The target was the urease accessory protein UreE from Pseudomonadota.

Target sequence: MLIIERKADASAAPSSAELVLPFELRQKSRLRAVLSTGEEAALFMPRGTVLRDGDCLQAEDGRVVRVVAQAECVLHITAPDARTLTRIAYHLGNRHMPLQVGDGWLRVEADHVLRDMVLGLGGEAVETEAPFEPEAGAYGGHGGHTHPHSHGKGAKIHDHFHDHAHGHSHDHGH

Starting binder sequence: SRRYAGMSRAEQRRIIARLWKRLREFRGRPDENAYEIIYLAERTPDLDAKIRILERLLRYLSQ

All structures and binding outcomes described here were estimated by computation, and none has been measured.

## Candidate 1: Y60H

In the starting design, which served as the initial reference, Y60 on the binder's third helix rested against the target's R30. The Y60H mutation probably left the binder holding the target far more tightly. In a shifted pose, the histidine lay against target residues S29, R30 and F44 and formed hydrogen bonds to R30 and the backbone of M45. Its compact ring, with nitrogens able to donate or accept hydrogen bonds, appeared to suit this partly polar site. Y60H was carried forward in the new reference.

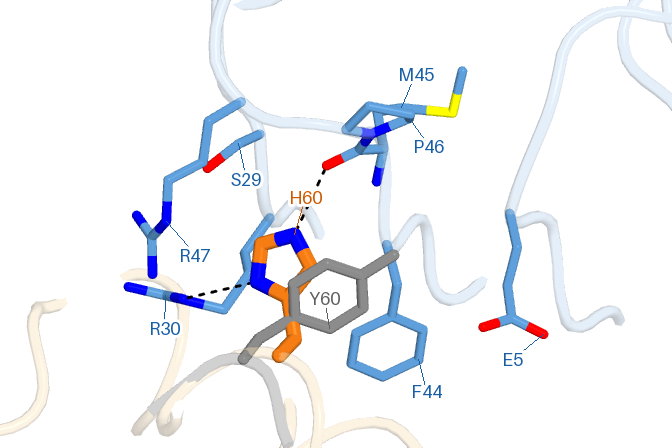
Y60H beside target residues S29, R30, F44 and M45, with the old side chain in gray, the new one in orange and the target's residues in blue. These views use one predicted model apiece and draw its polar contacts as dashes; some don't hold up in repeat predictions, and the text doesn't count them.

## Candidate 2: R56F

Binder residue R56, also on helix 3, contacted the target's I3, E5 and F44 and formed salt bridges with its E5 and E60. As a result of R56F, predicted affinity fell sharply, and the mutation was discarded. No reliable binding arrangement emerged. Phenylalanine could offer a hydrophobic surface, but it presumably left the target's glutamates without a positive partner.

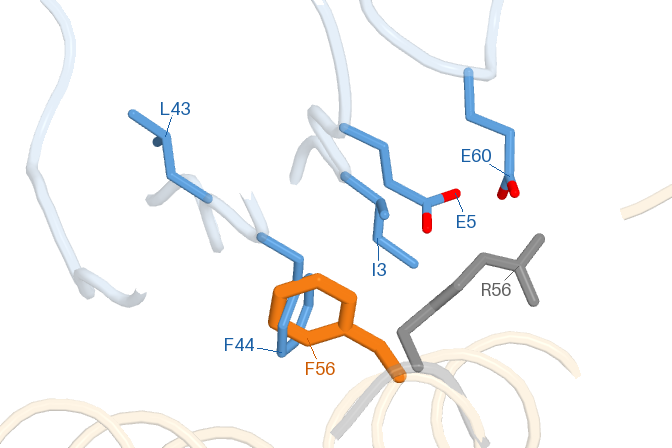
R56F overlaid on the reference pose, near target residues I3, E5, F44 and E60.

## Candidate 3: A49L

A49, early in the binder's third helix, only grazed the target's M1. When A49L was assessed, the binder was predicted to perform much like the reference, which was retained. Leucine reached the target's M1 and I3, but the pose moved and binder E36 lost its salt bridge with target R32. The gain and the loss may have cancelled, or neither may have mattered much.

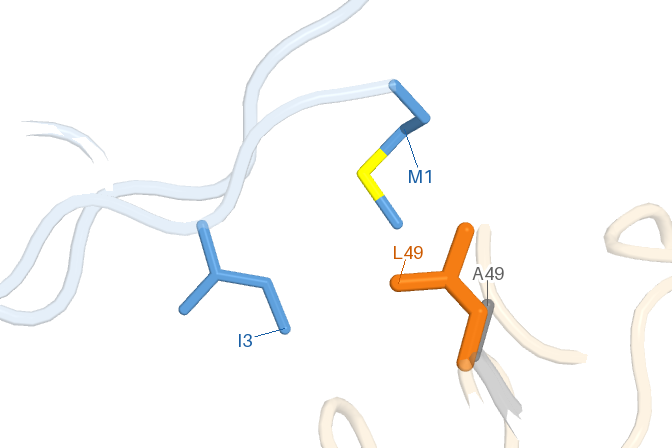
A49L near target residues M1 and I3, with the previous binder overlaid on the new pose.

## Candidate 4: H60W

The binder's H60 sat among target residues S29, R30 and F44, hydrogen-bonded to R30 and the M45 backbone. Introducing H60W greatly lowered the predicted affinity, so histidine was kept. The candidate could not be placed on the target with confidence. Tryptophan was probably too bulky to reproduce the polar contacts of the smaller ring.

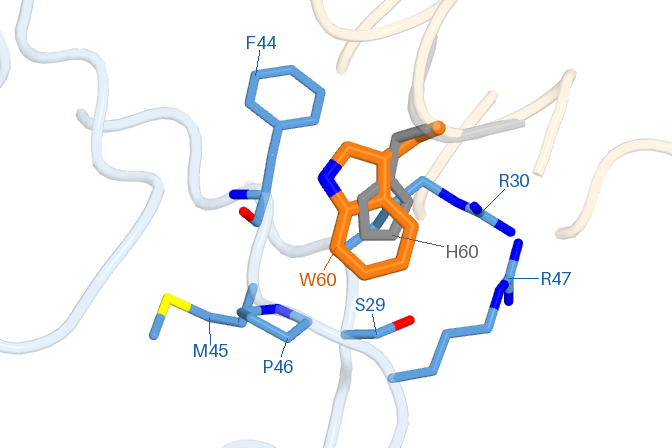
H60W overlaid on the reference pose, near target residues S29, R30, F44 and M45.

## Candidate 5: E36M

E36, on the binder's second helix, lay along the target's R32 and formed a salt bridge with it. E36M probably left the binder attached far less tightly and was not adopted. The model gave no dependable complex. Methionine has a similar reach to glutamate but is neutral, which suggested that a negative charge near the arginine mattered.

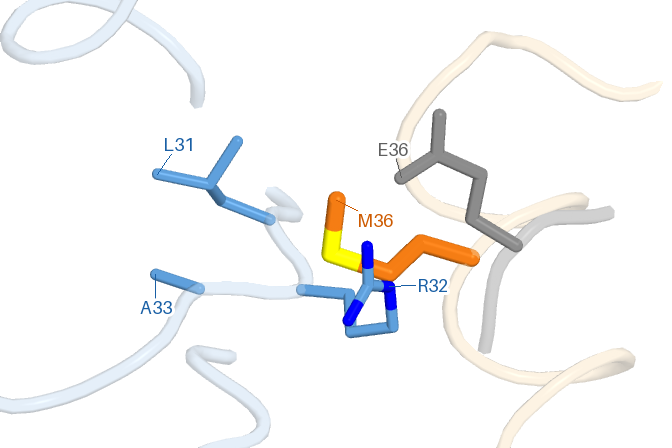
E36M overlaid on the reference pose, near target residues L31, R32 and A33.

## Candidate 6: R56N

R56N replaced the binder arginine that spanned the target's I3, E5, F44 and E60. As a result, computed affinity decreased greatly, and the reference was unchanged. In the altered pose, asparagine touched only the target's F44, and the salt bridges were gone. Since an aromatic and a small polar residue had both fared badly, the position seemed to need length and positive charge.

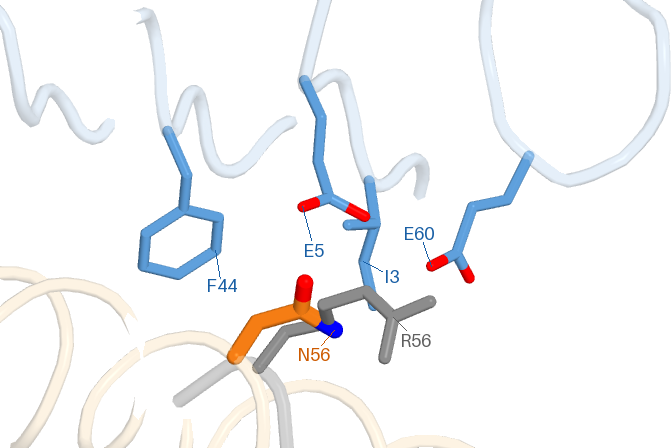
R56N with target residues I3, E5, F44 and E60.

## Candidate 7: L57H

L57, on binder helix 3, rested on the target's F44. With L57H, the binder was predicted to fall far short of the reference, and leucine stayed. No trustworthy pose was found. A polar ring was probably a poor substitute for an aliphatic side chain against the face of a phenylalanine.

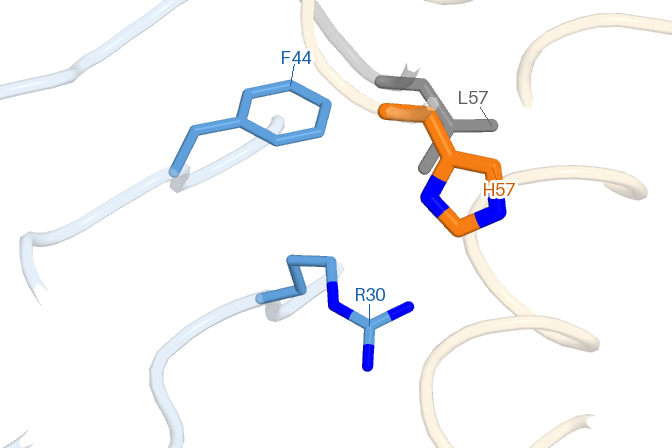
L57H beside target residues R30 and F44.

## Candidate 8: N33L

N33, near the start of binder helix 2, touched the target's R30 and hydrogen-bonded to its backbone. Introducing N33L lowered the modelled affinity severely, and the mutation was set aside. The binder's placement became uncertain. Leucine's side chain cannot form hydrogen bonds and may have sat poorly against the exposed polar backbone of this target strand.

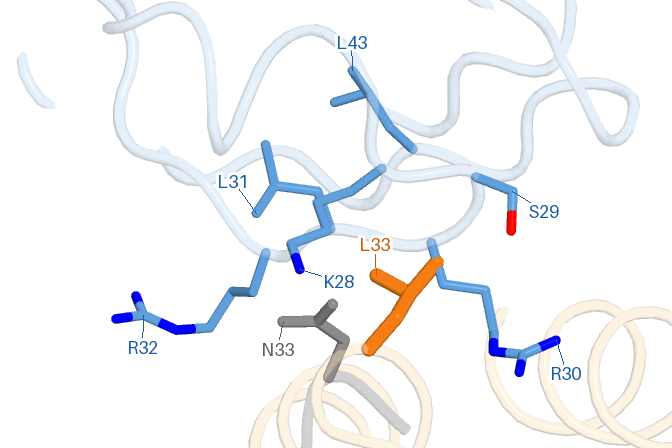
N33L overlaid on the reference pose, near target residues K28, S29, R30 and L31.

## Candidate 9: E36D

E36D shortened the binder side chain that was salt-bridged to the target's R32. It probably left binding about as tight as before, and the reference kept its glutamate. Aspartate still contacted the arginine, though without a salt bridge. Taken with the methionine result, this implied that a nearby acidic group mattered more than the exact geometry of the ion pair.

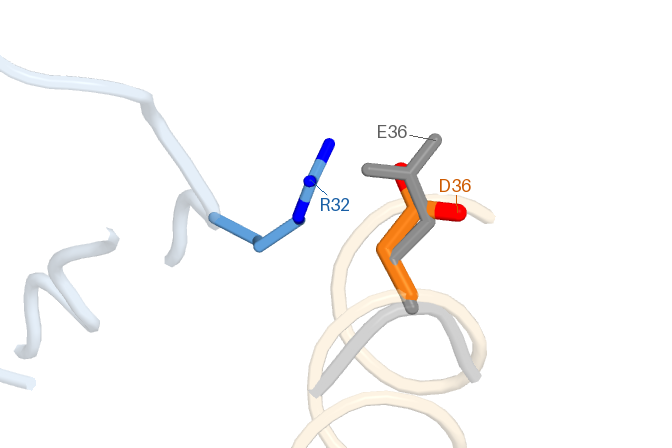
E36D beside target residue R32.

## Candidate 10: R59Y

R59, near the end of binder helix 3, formed a salt bridge with the target's E5. As a result of R59Y, predicted affinity decreased, and arginine was retained. The pose changed, and tyrosine made no lasting contact with the target. The loss was milder than those at position 56, perhaps because R59 supplied a more peripheral charge pair.

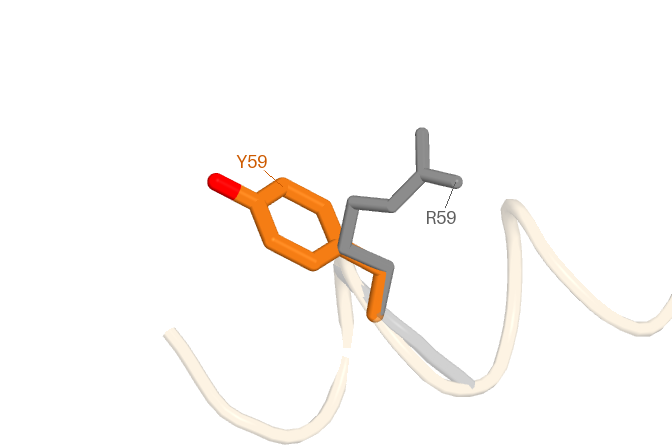
R59Y with the previous binder overlaid on the new pose and no target residue close enough to be drawn.

## Candidate 11: I37L

I37, on binder helix 2, nestled among the target's R30, L31 and F44. On assessment, I37L was predicted to underperform the reference by a wide margin and was dropped. It yielded no convincing bound structure. Leucine and isoleucine have the same size and similar hydrophobicity, so the site probably depended on shape, particularly the branch close to isoleucine's backbone.

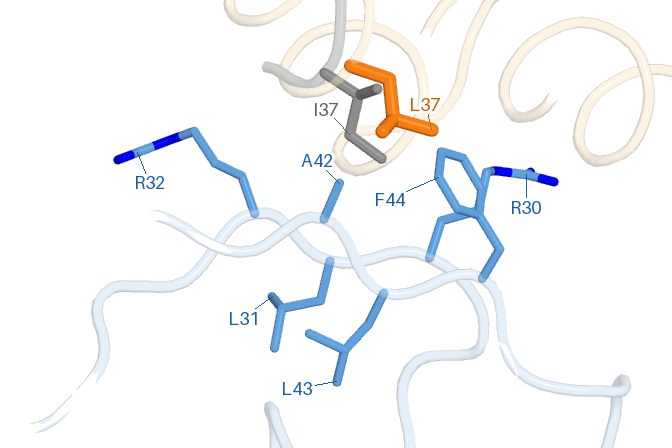
I37L overlaid on the reference pose, near target residues R30, L31, R32 and F44.

## Candidate 12: A49I

A49I enlarged the binder alanine that lay at the fringe of the target's M1. Introducing it kept the expected affinity roughly level, and it was not carried forward. The pose shifted, and isoleucine merely brushed the target's M1 and I3. Together with the leucine result, this suggested an edge position that tolerated hydrophobic bulk without benefiting from it.

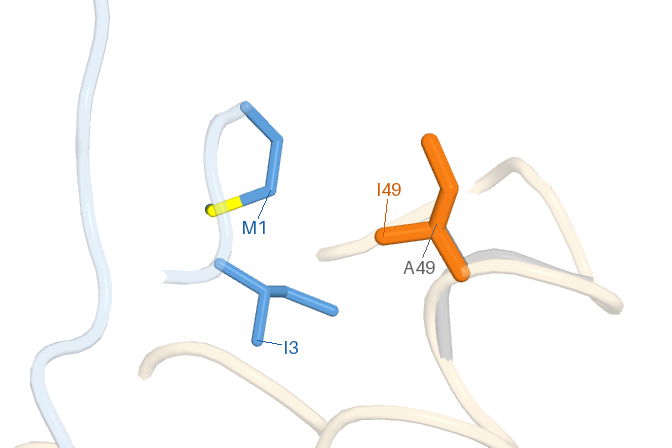
A49I near target residues M1 and I3, with the previous binder overlaid on the new pose.

## Candidate 13: H60M

H60M replaced the binder ring that hydrogen-bonded to the target's R30 and M45 backbone. It probably weakened binding greatly, and the reference stood. In a displaced pose, methionine still met the target's S29 and F44, but it lost R30 and the hydrogen bonds. Histidine had outperformed tyrosine, tryptophan and methionine, apparently by combining modest size with well-placed polar atoms.

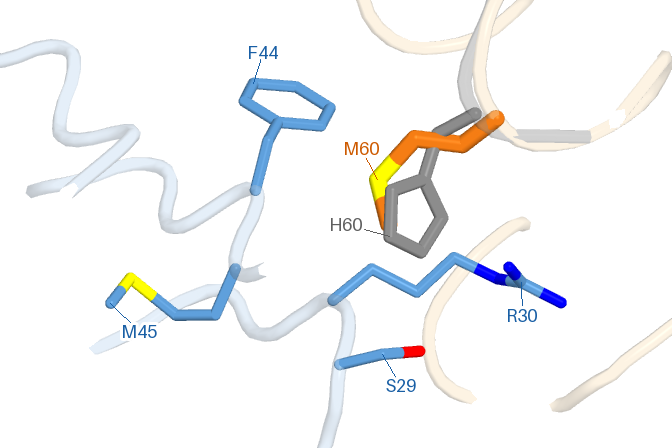
H60M near target residues S29, R30, F44 and M45, with the previous binder overlaid on the new pose.

## Candidate 14: R52Q

R52, on binder helix 3, formed a salt bridge with the target's E60. With R52Q, computed affinity declined, so the mutation was not kept. The binder moved, and glutamine came only marginally into contact with the target's I3 and E60. A shorter, neutral amide apparently could not replace the charge pair.

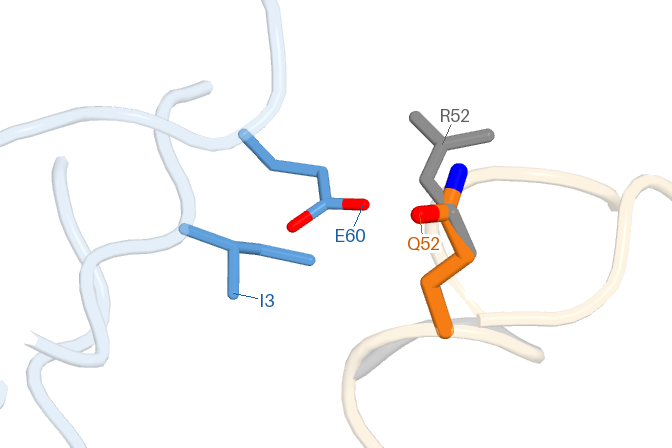
R52Q near target residues I3 and E60, with the previous binder overlaid on the new pose.

## Candidate 15: E36Y

E36Y placed an aromatic ring where the binder's glutamate had paired with target R32. This candidate was predicted to perform far below the reference and was rejected. Its position on the target could not be resolved reliably. Tyrosine can stack against arginine, but here only the acidic residues were tolerated, pointing again to charge, with bulk a possible further penalty.

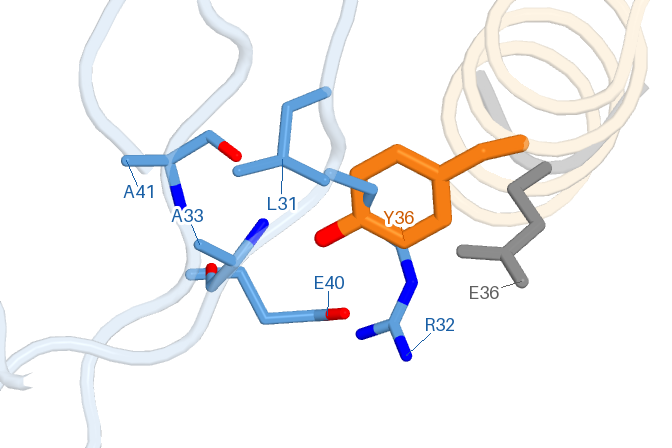
E36Y overlaid on the reference pose, near target residues L31, R32 and E40.

## Candidate 16: L61Y

L61, near the binder's C-terminus, made only glancing contact with the target's R30. Introducing L61Y reduced the predicted affinity steeply, and leucine was retained. Tyrosine engaged the arginine no more closely, while the pose shifted and the neighbouring H60 lost its hydrogen bonds and its contact with target S29. The damage therefore seemed indirect, with the larger ring unsettling an adjacent anchor.

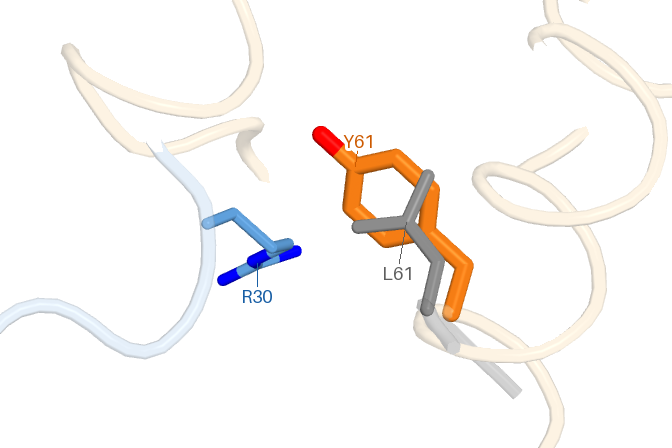
L61Y near target residue R30, with the previous binder overlaid on the new pose.

## Candidate 17: A34D

A34, on binder helix 2, lay just within reach of the target's R30. A34D probably left the binder holding the target more tightly, and it joined Y60H in the new reference. Aspartate settled against the arginine and formed a salt bridge, a plausible source of the gain.

The pose also changed. Binder L23 and R24 met the target's F161, and binder P30 met its I157, both in the histidine-rich C-terminal segment. Meanwhile, binder N33 lost its contact and hydrogen bond with target R30, and H60 lost touch with target S29. The improvement could thus not be assigned to the salt bridge alone, and the N33 hydrogen bond appeared dispensable in this arrangement.

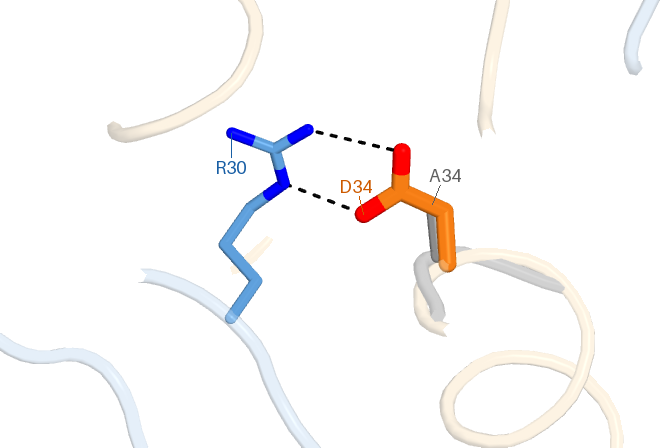
A34D near target residue R30, with the previous binder overlaid on the new pose.

## Candidate 18: R56K

In the updated reference, binder R56 contacted the target's E5 and F44 and was salt-bridged to its E5 and E60. After R56K, predicted affinity held about steady, and the reference kept arginine. Lysine preserved the salt bridges and also reached target I3, although the pose moved and binder I38 lost contact with target I157. Unlike phenylalanine and asparagine, it offered a long chain with a positive tip, which was probably the essential feature.

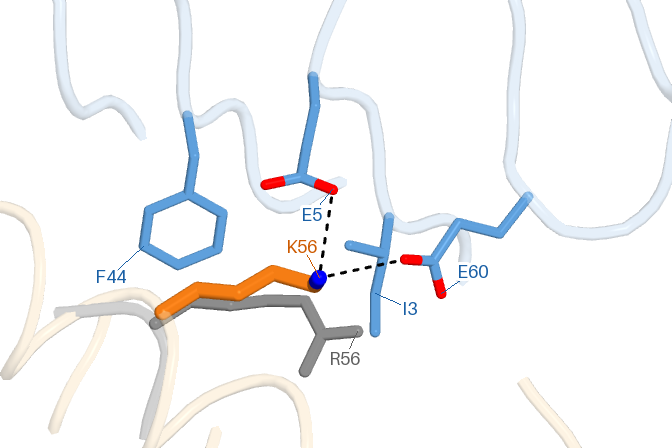
R56K with target residues I3, E5, F44 and E60.

## The resulting design and the target's preferences

The best design carried Y60H and A34D and was predicted to bind far better than the starting sequence, with a confidently modelled interface.

Final binder sequence: SRRYAGMSRAEQRRIIARLWKRLREFRGRPDENDYEIIYLAERTPDLDAKIRILERLLRHLSQ

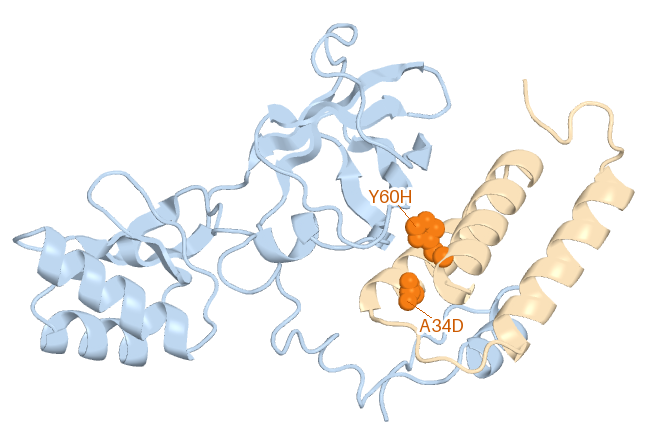
The final complex, with the target in pale blue, the binder in pale orange and the side chains at Y60H and A34D as orange spheres.

The predictions favored a closely fitted hydrophobic centre flanked by complementary charges. Around the target's F44, they favored isoleucine at binder position 37, leucine at 57 and histidine at 60. That histidine lay against target R30, F44 and M45 in the final model, although its earlier hydrogen bonds were no longer evident. The target's E5 and E60 called for positive side chains, with arginine at binder positions 52 and 59 and either arginine or lysine at 56. Its R30 and R32 called for acidic ones, with aspartate at binder position 34 and glutamate or aspartate at 36.

Binder L40 and I53 covered the target's N-terminal residues, R43 paired with target E40, and residues including W20, L23, F26 and I38 met target I157 or F161. None of these binder positions was mutated, so their importance remained untested.

The predictions argued against neutral replacements at binder positions 36, 52, 56 and 59, leucine at 33 or 37, histidine at 57, tyrosine at 61, and exchanging H60 for a bulkier or nonpolar residue. Extra hydrophobic bulk at position 49 was tolerated but brought no predicted benefit.